Side-chain replacements in a minibinder against Mobiluncus AbiGI

The binder covers a surface of the abortive infection protein AbiGI from Mobiluncus that combines short helices, strands and loops. Nonpolar side chains and a glycine-rich loop lie near the target's N terminus, and a second patch contains proline and tyrosines. The 65-residue binder meets both mainly with its first helix.

Target sequence: MGNVLATGQGGVVTTAEVTEAGFRRESLGDLVNEGKLERYSRGIYTVVDEWPDEMVLLQRRYTRMVFSHETALYLHGLADTAPRRYTVTVPSGYNPRSLADQDLQVYRCNRKLYPLGLTTTVTPYGNGVAAYDRERSLCDLFRGQDVVTEQINFAMREYLDSPEKNLPKLTDYAAKLRVADRVDTYLRTVL

Starting binder: PKLSESEKLYAILKLRVVRAQITHELYEPAGVFTTGSEEAKRDAREKVKALNELTAALIEIVLAQ

In silico complex, binder last:
């Protein structure tokens, strides 16, 4: 017999999870008063003295946020350094003030391109979060840089060495994201 | 004496924390699921499955208290 709490993220829990599992929401308040939980934001709690999965916390708070660019590259093993702050994409029309108190680098994307490459990937704690796939993340990297950088070189070498590479998908995304000439030129240079 | 509702919830949340801590090295970007051989990934998947089954069983025991 499965319990919804058994499938959740370690030290991060929501009011919805608790009530869906059959607990009274007052149990969360009791645990906060006892110093065992801390209220992260409305409806989201963390276990005191534990290191919660910050990526899950952010995305449960800001559900339209997609991990992108340097962060998505890092999650896919396509970056040689961790980003100093999370890089995320939100759809156009999203109110950026809700993110102002977070140390994030925020990108905006029109509604047509926002879903392109959207998938679930795994955080360092084994939890699913919304992020762009490898091909979208590579195209975003090209889009943000006018010249071939060492970041581009590292990401592309790792991607091309992977058995999971999908060049037709990469070139299709590159056309849609308007970096086809740069991606095609790069591929002809290194292949 | 039996566990209160809040004691059950807290115990369950602590079990989830321990599960996450055990799997952290496997899932981090330098870990086996990103960089490992197919054999190593299979072994890691089996460990995660066993840990998830153990966690679920312990949660059911806590709920029965």

All structures and outcomes here are a model's predictions, and none is a laboratory measurement. Each trial makes replacements in the binder and is compared with the template, the best design so far.

In trial 1, p.Glu5Asp ranks better than the starting design and becomes the template. Glu5, early in the first helix, lies against target Phe23 and Arg24 and hydrogen bonds to the Arg24 backbone and Ser27. The shorter aspartate keeps the Phe23 contact, while binder Ala20 and Thr23 come to rest on target Tyr125. The helix may settle more favorably overall, since local contacts do not explain the gain.

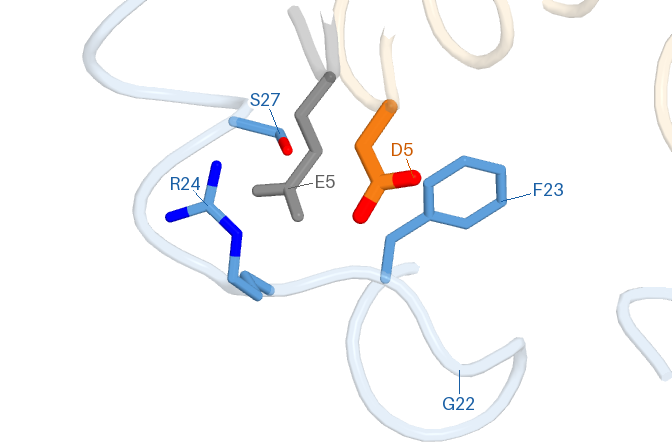
p.Glu5Asp near target Phe23, Arg24 and Ser27, with the old side chain gray, the new one orange and target residues blue. Throughout, dashed lines are the polar contacts of just the one model drawn; the text goes by what most predictions agree on, which may be fewer bonds.

Trial 2, p.Glu38Arg, is predicted to be neutral and is not kept. This second-helix glutamate has no stable target partner, and arginine only grazes target Asp161 and Pro163, probably too peripherally for the charge reversal to matter.

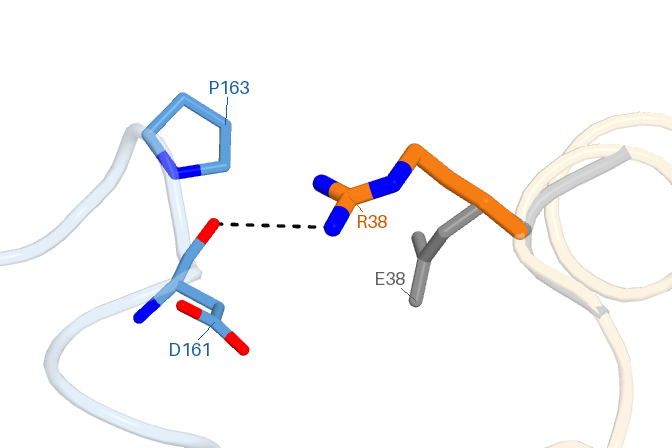
p.Glu38Arg with target Asp161 and Pro163.

In trial 3, p.Arg16Gln/p.Val17Ile scores far above the template and replaces it. Midway along the first helix, Arg16 hydrogen bonds to the backbone of target Leu5, Gly10 and Val12. Glutamine instead bonds to the Leu5 and Thr7 backbone and lies against Gly8 and Gln9. Isoleucine keeps valine's contacts with target Val47 and Glu50 and adds Gly11. Binder Arg19 also trades the target's Ala6 and Gly8 backbone for Asn127. A compact amide and an extra methyl group may fit the glycine-rich loop more closely, but their contributions are not separated.

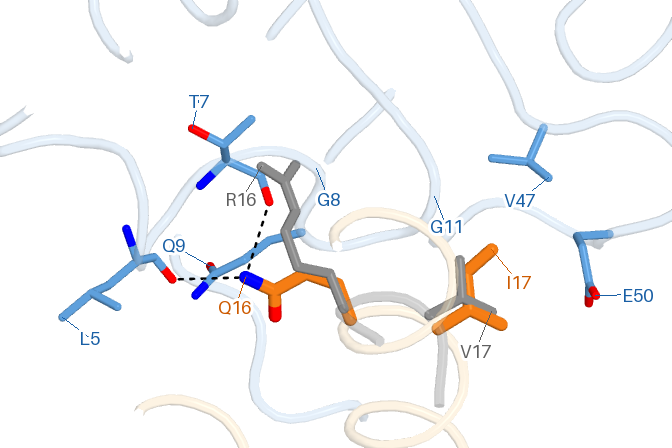
p.Arg16Gln/p.Val17Ile with target Leu5, Thr7, Gly8, Gln9, Gly11, Val47 and Glu50.

Trial 4, p.Ile12Trp/p.Thr34Asp, ranks far worse and is discarded. Ile12 touches target Phe23, and tryptophan extends to Val4, Val13 and Ala21 as well, yet binder His24 loses target Pro124. In the binder's loop, position 34 remains only marginally in contact near target Asp80. The bulky ring may displace the helix, or the new aspartate may repel Asp80.

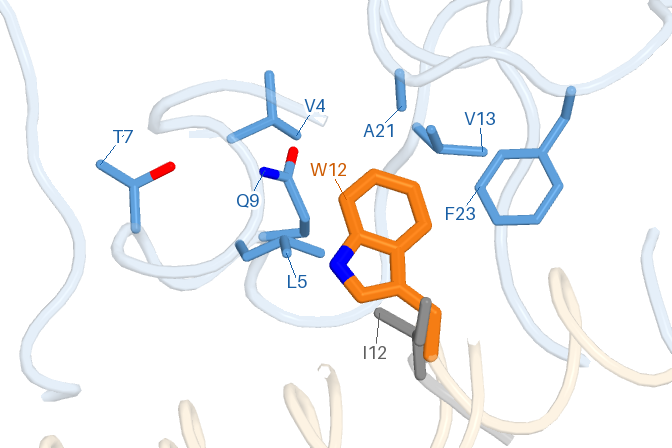
p.Ile12Trp with target Val4, Val13, Ala21 and Phe23.

Trial 5, p.Asp5Asn/p.Tyr27Arg, is predicted to be harmful and is dropped. In this template Asp5 touches target Phe23 and hydrogen bonds to the Arg24 backbone, whereas asparagine only brushes them. At the helix's far end, Arg27 exchanges tyrosine's packing on target Pro124 for a bond to the Thr123 backbone. Either loss could be responsible.

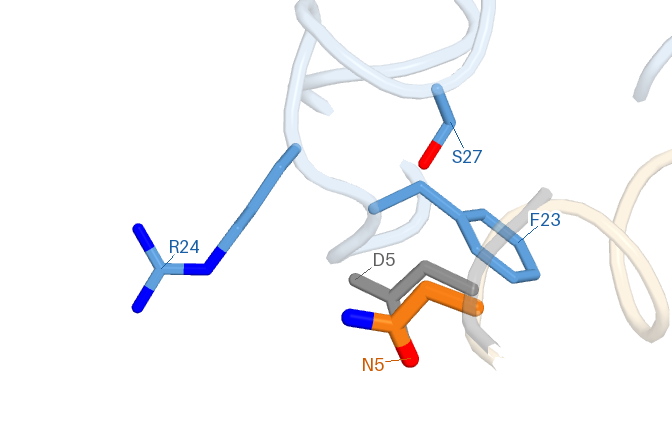
p.Asp5Asn with target Phe23, Arg24 and Ser27.

In trial 6, p.Lys14Ala/p.Phe33Tyr scores level with the template, which stays. Alanine removes a salt bridge to target Glu50. In the binder's loop, tyrosine preserves phenylalanine's contacts with target Tyr74, Leu75, Thr123 and Pro124 and adds hydrogen bonds to the Val122 and Thr123 backbone. Both effects may be small, or they may cancel.

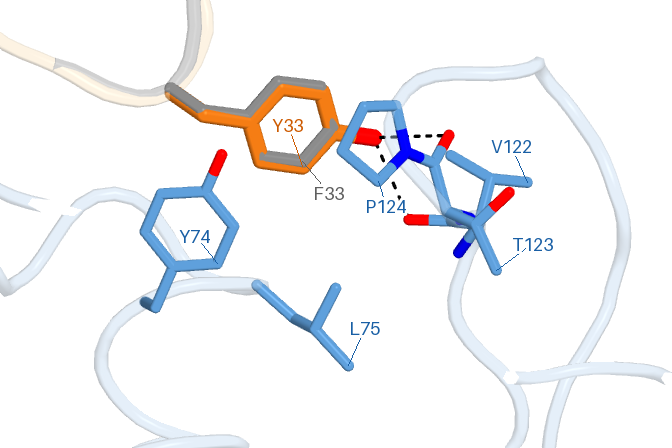
p.Phe33Tyr with target Tyr74, Leu75, Val122, Thr123 and Pro124.

Trial 7, p.Asp5Glu/p.Leu9Arg, is predicted to be strongly deleterious and is rejected. The variant cannot be placed reliably on the target. In the template, Leu9 sits among target Val18, Phe23, Leu28 and Leu31, a nonpolar setting ill suited to a charge. Arginine is the likelier cause, because Glu5 is accommodated in the starting design.

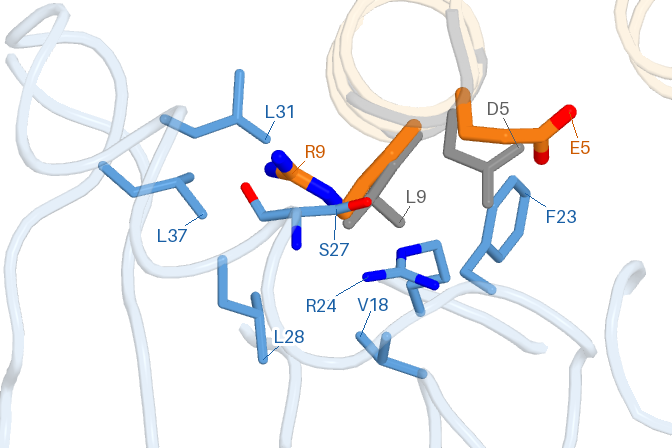
p.Asp5Glu/p.Leu9Arg, laid onto the template's pose, with target Val18, Phe23, Arg24, Leu28 and Leu31.

In trial 8, p.Phe33Arg scores below the template and is set aside. Arginine still touches target Tyr74, Leu75 and Pro124 and bonds to the Val122 and Thr123 backbone, but binder Tyr27 loses Pro124. Those bonds apparently do not repay the loss of an aromatic ring in this largely nonpolar patch.

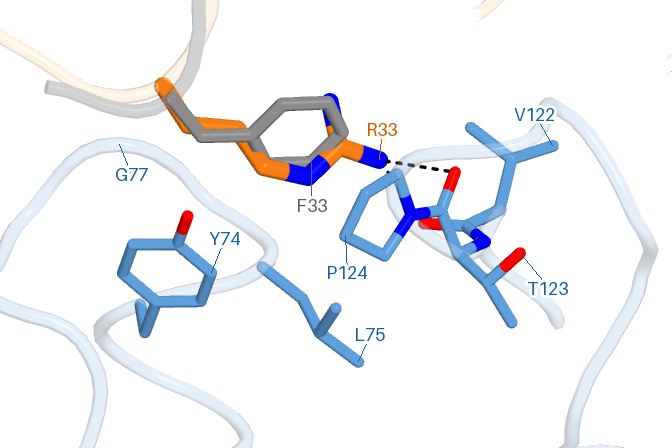
p.Phe33Arg with target Tyr74, Leu75, Val122, Thr123 and Pro124.

Trial 9, p.Ile12Leu/p.Leu63Glu, is predicted to be harmless, and the template is unchanged. Leucine at position 12 preserves the contact with target Phe23, while glutamate near the end of the second helix gives up its own. That outer contact seems dispensable.

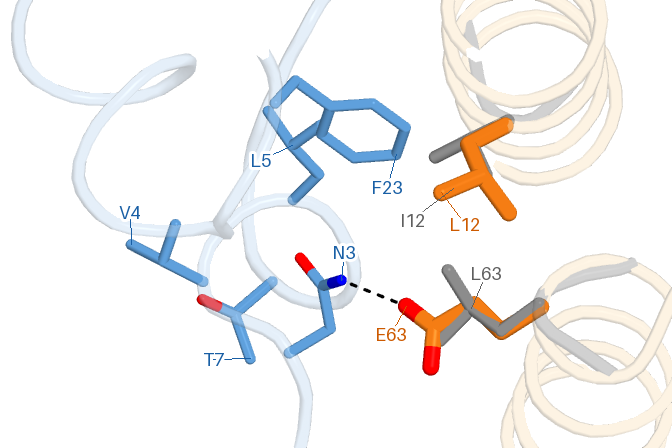
p.Ile12Leu/p.Leu63Glu with target Val4, Leu5, Thr7 and Phe23.

In trial 10, p.Leu9Asn ranks far worse and is rejected. No dependable binding arrangement is predicted. Asparagine is close to leucine in size, so the likely problem is burying a polar amide among target Val18, Phe23, Leu28 and Leu31.

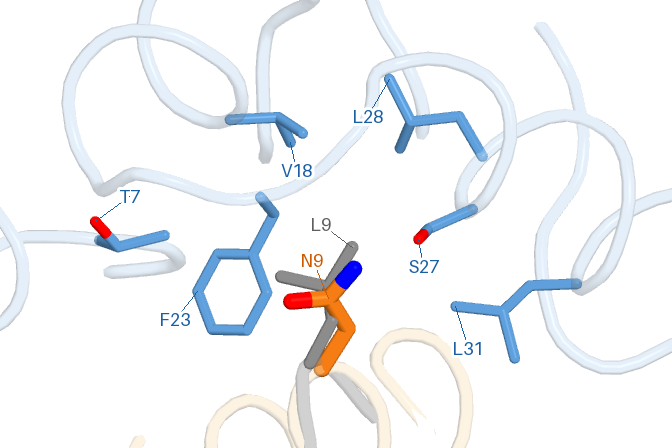
p.Leu9Asn, laid onto the template's pose, with target Val18, Phe23, Leu28 and Leu31.

Trial 11, p.Asp5Ser/p.Ile17Val, ranks about the same and is not adopted. Serine leaves target Phe23 but keeps the Arg24 backbone bond and adds one to Ser27. Valine retains target Val47 and Glu50 and loses Gly11. This hints that Gln16 matters more than Ile17 in trial 3, although serine could be masking a loss.

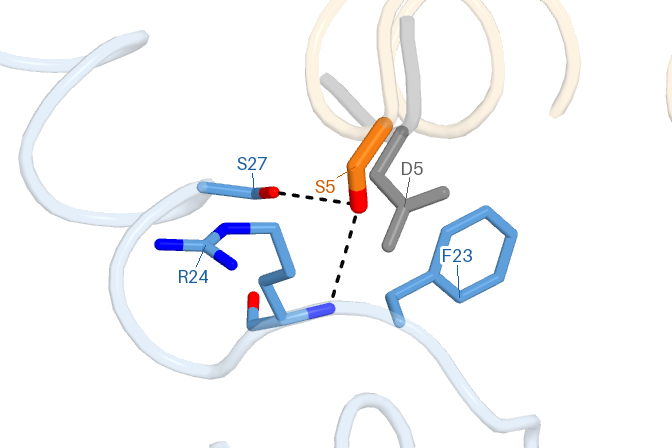
p.Asp5Ser with target Phe23, Arg24 and Ser27.

Trial 12, p.Gln16Arg/p.His24Leu, is predicted to be deleterious and is dropped. Arginine regains its earlier backbone bonds and forms a salt bridge with target Glu17, while binder Arg19 leaves target Asn127. Leucine, like histidine, rests on target Pro124 and Tyr125. The result fits a preference for glutamine at position 16, though Leu24 may share the blame.

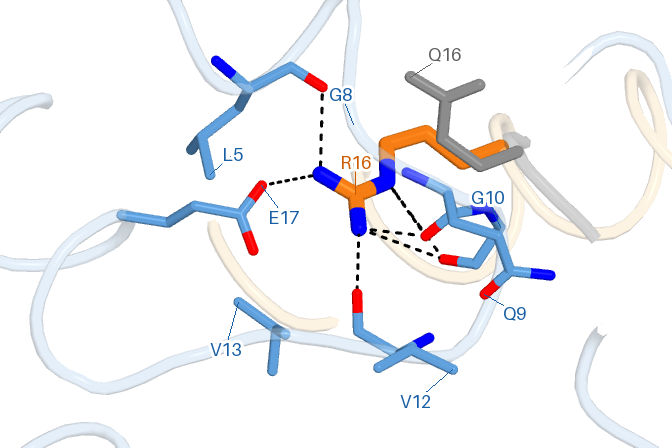
p.Gln16Arg with target Leu5, Gly8, Gln9, Gly10, Val12 and Glu17.

In trial 13, p.Gln16Lys/p.Gln21Arg ranks worse, so the template stands. Lysine bonds to the backbone of target Val4, Leu5 and Thr7 but gives up glutamine's packing against Gly8 and Gln9. Further along the helix, Arg21 turns a faint contact with target Glu50 into a salt bridge. Added polar bonds again bring no net benefit, perhaps because a long cation at position 16 fits the loop less well.

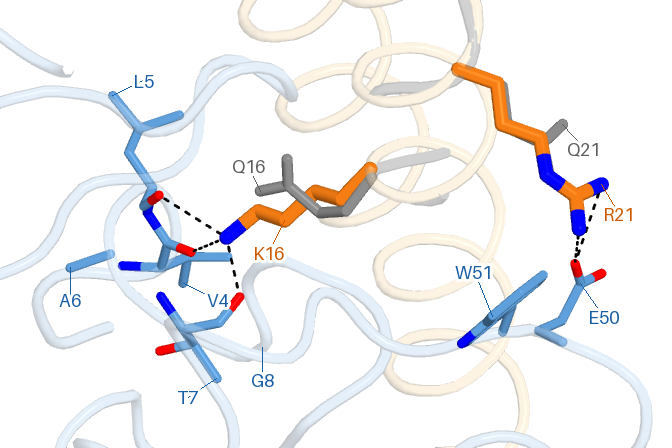
p.Gln16Lys/p.Gln21Arg with target Val4, Leu5, Thr7, Gly8 and Glu50.

Trial 14, p.Lys8Met/p.Phe33Tyr, scores far below the template and is discarded. Methionine touches target Phe23 as lysine does, but the binder shifts: Tyr33 has no lasting target contact, and Gln16 loses its bond to target Leu5. Since Tyr33 is tolerated in trial 6, Met8 or the combination is suspect, though its contacts do not reveal why.

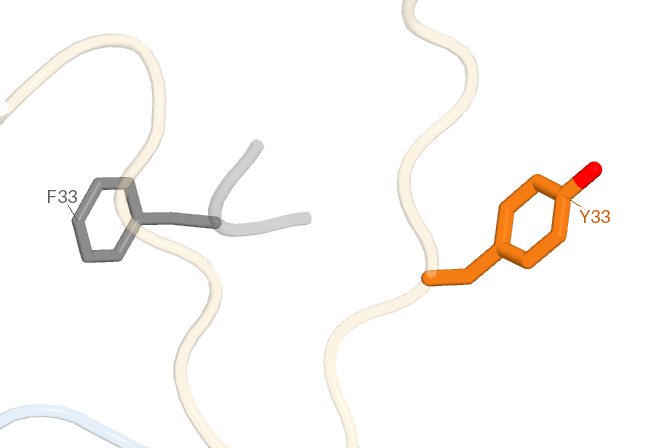
p.Phe33Tyr, with the old binder laid onto the new pose and no target residue close enough to draw.

Trial 15, p.Glu60Asp, is predicted to be neutral and is not retained. Neither acid makes steady contact with the target from this second-helix position, so shortening the side chain probably changes little.

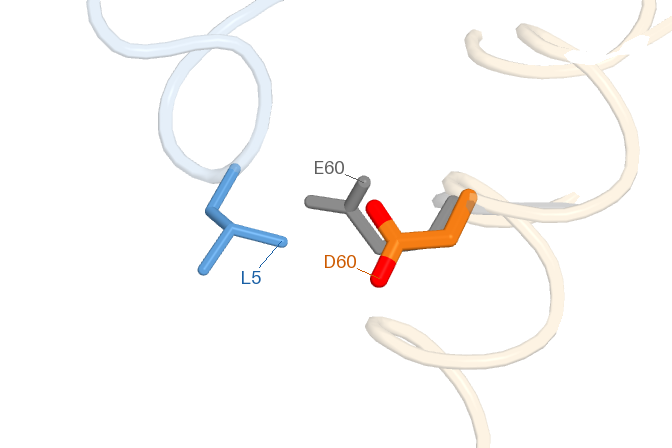
p.Glu60Asp with target Leu5.

In trial 16, p.Ala20Val is predicted to be very harmful and is rejected. Ala20, in the first helix, lies against target Tyr125. Valine also meets target Gly10, and the binder moves, with His24 and Tyr27 leaving target Pro124 despite new hydrogen bonds to Tyr125. The space seems too tight for a branched side chain.

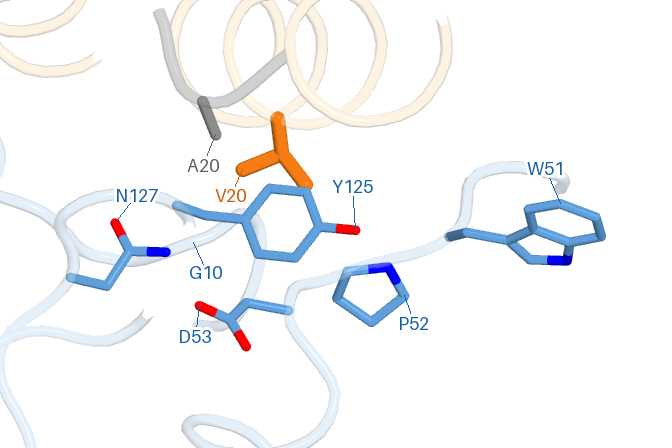
p.Ala20Val with target Gly10 and Tyr125.

Trial 17, p.Asp5Gly/p.Leu9Lys, ranks far worse and is dropped. The model again finds no convincing placement. Lysine would bring a charge into the nonpolar cluster around target Phe23 and Leu28, while glycine removes the Asp5 side chain and may loosen the helix.

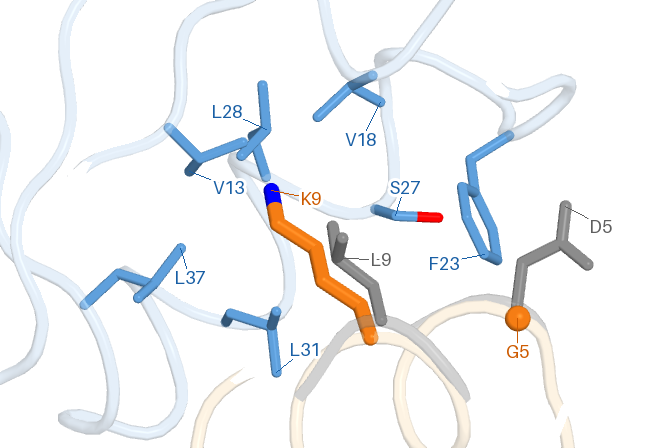
p.Asp5Gly/p.Leu9Lys, laid onto the template's pose, with target Val18, Phe23, Leu28 and Leu31.

In trial 18, p.Leu9Ala scores about level with the template, which stays. Alanine keeps target Phe23 but loses Val18, Leu28 and Leu31. Given the other variants at position 9, avoiding polarity there appears to matter more than filling the space.

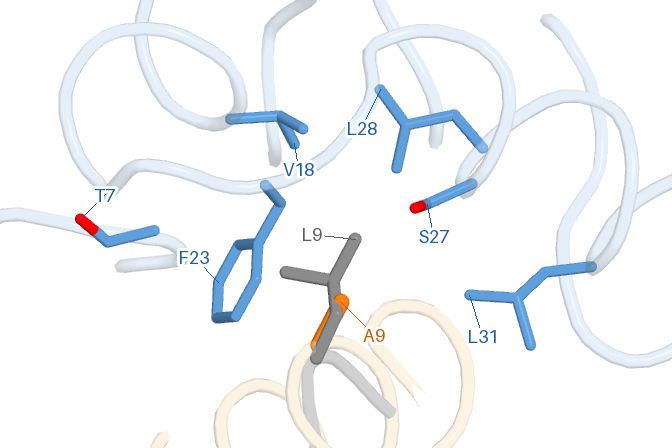
p.Leu9Ala with target Val18, Phe23, Leu28 and Leu31.

The best design overall comes from trial 3 and carries p.Glu5Asp/p.Arg16Gln/p.Val17Ile. It ranks far better than the starting binder, and its interface is predicted with confidence.

Final binder: PKLSDSEKLYAILKLQIVRAQITHELYEPAGVFTTGSEEAKRDAREKVKALNELTAALIEIVLAQ

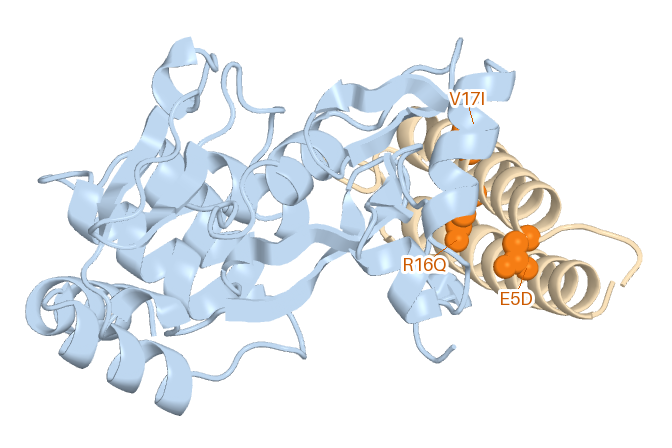
The final complex, with the target pale blue, the binder pale orange and side chains that differ from the start as orange spheres.

For this target, the predictions favor a helix that spans the Phe23 cluster, the glycine-rich loop and the Pro124 and Tyr125 patch. They favor a nonpolar residue at binder position 9, where leucine or alanine serves, and alanine over valine at position 20. The best combination pairs Gln16, which bonds to the target's backbone, with aliphatic Ile17. An aromatic ring is preferred at position 33, and aspartate or possibly serine at position 5. Less certainly, because they change only alongside other residues, Lys8, a medium-sized aliphatic residue at position 12 and Tyr27 are worth keeping. Positions 38, 60 and 63 tolerate the replacements tried. The predictions disfavor polar or charged groups at position 9, added bulk at 20, arginine at 33 and probably long cations at 16, and extra hydrogen bonds or salt bridges do not by themselves improve the ranking.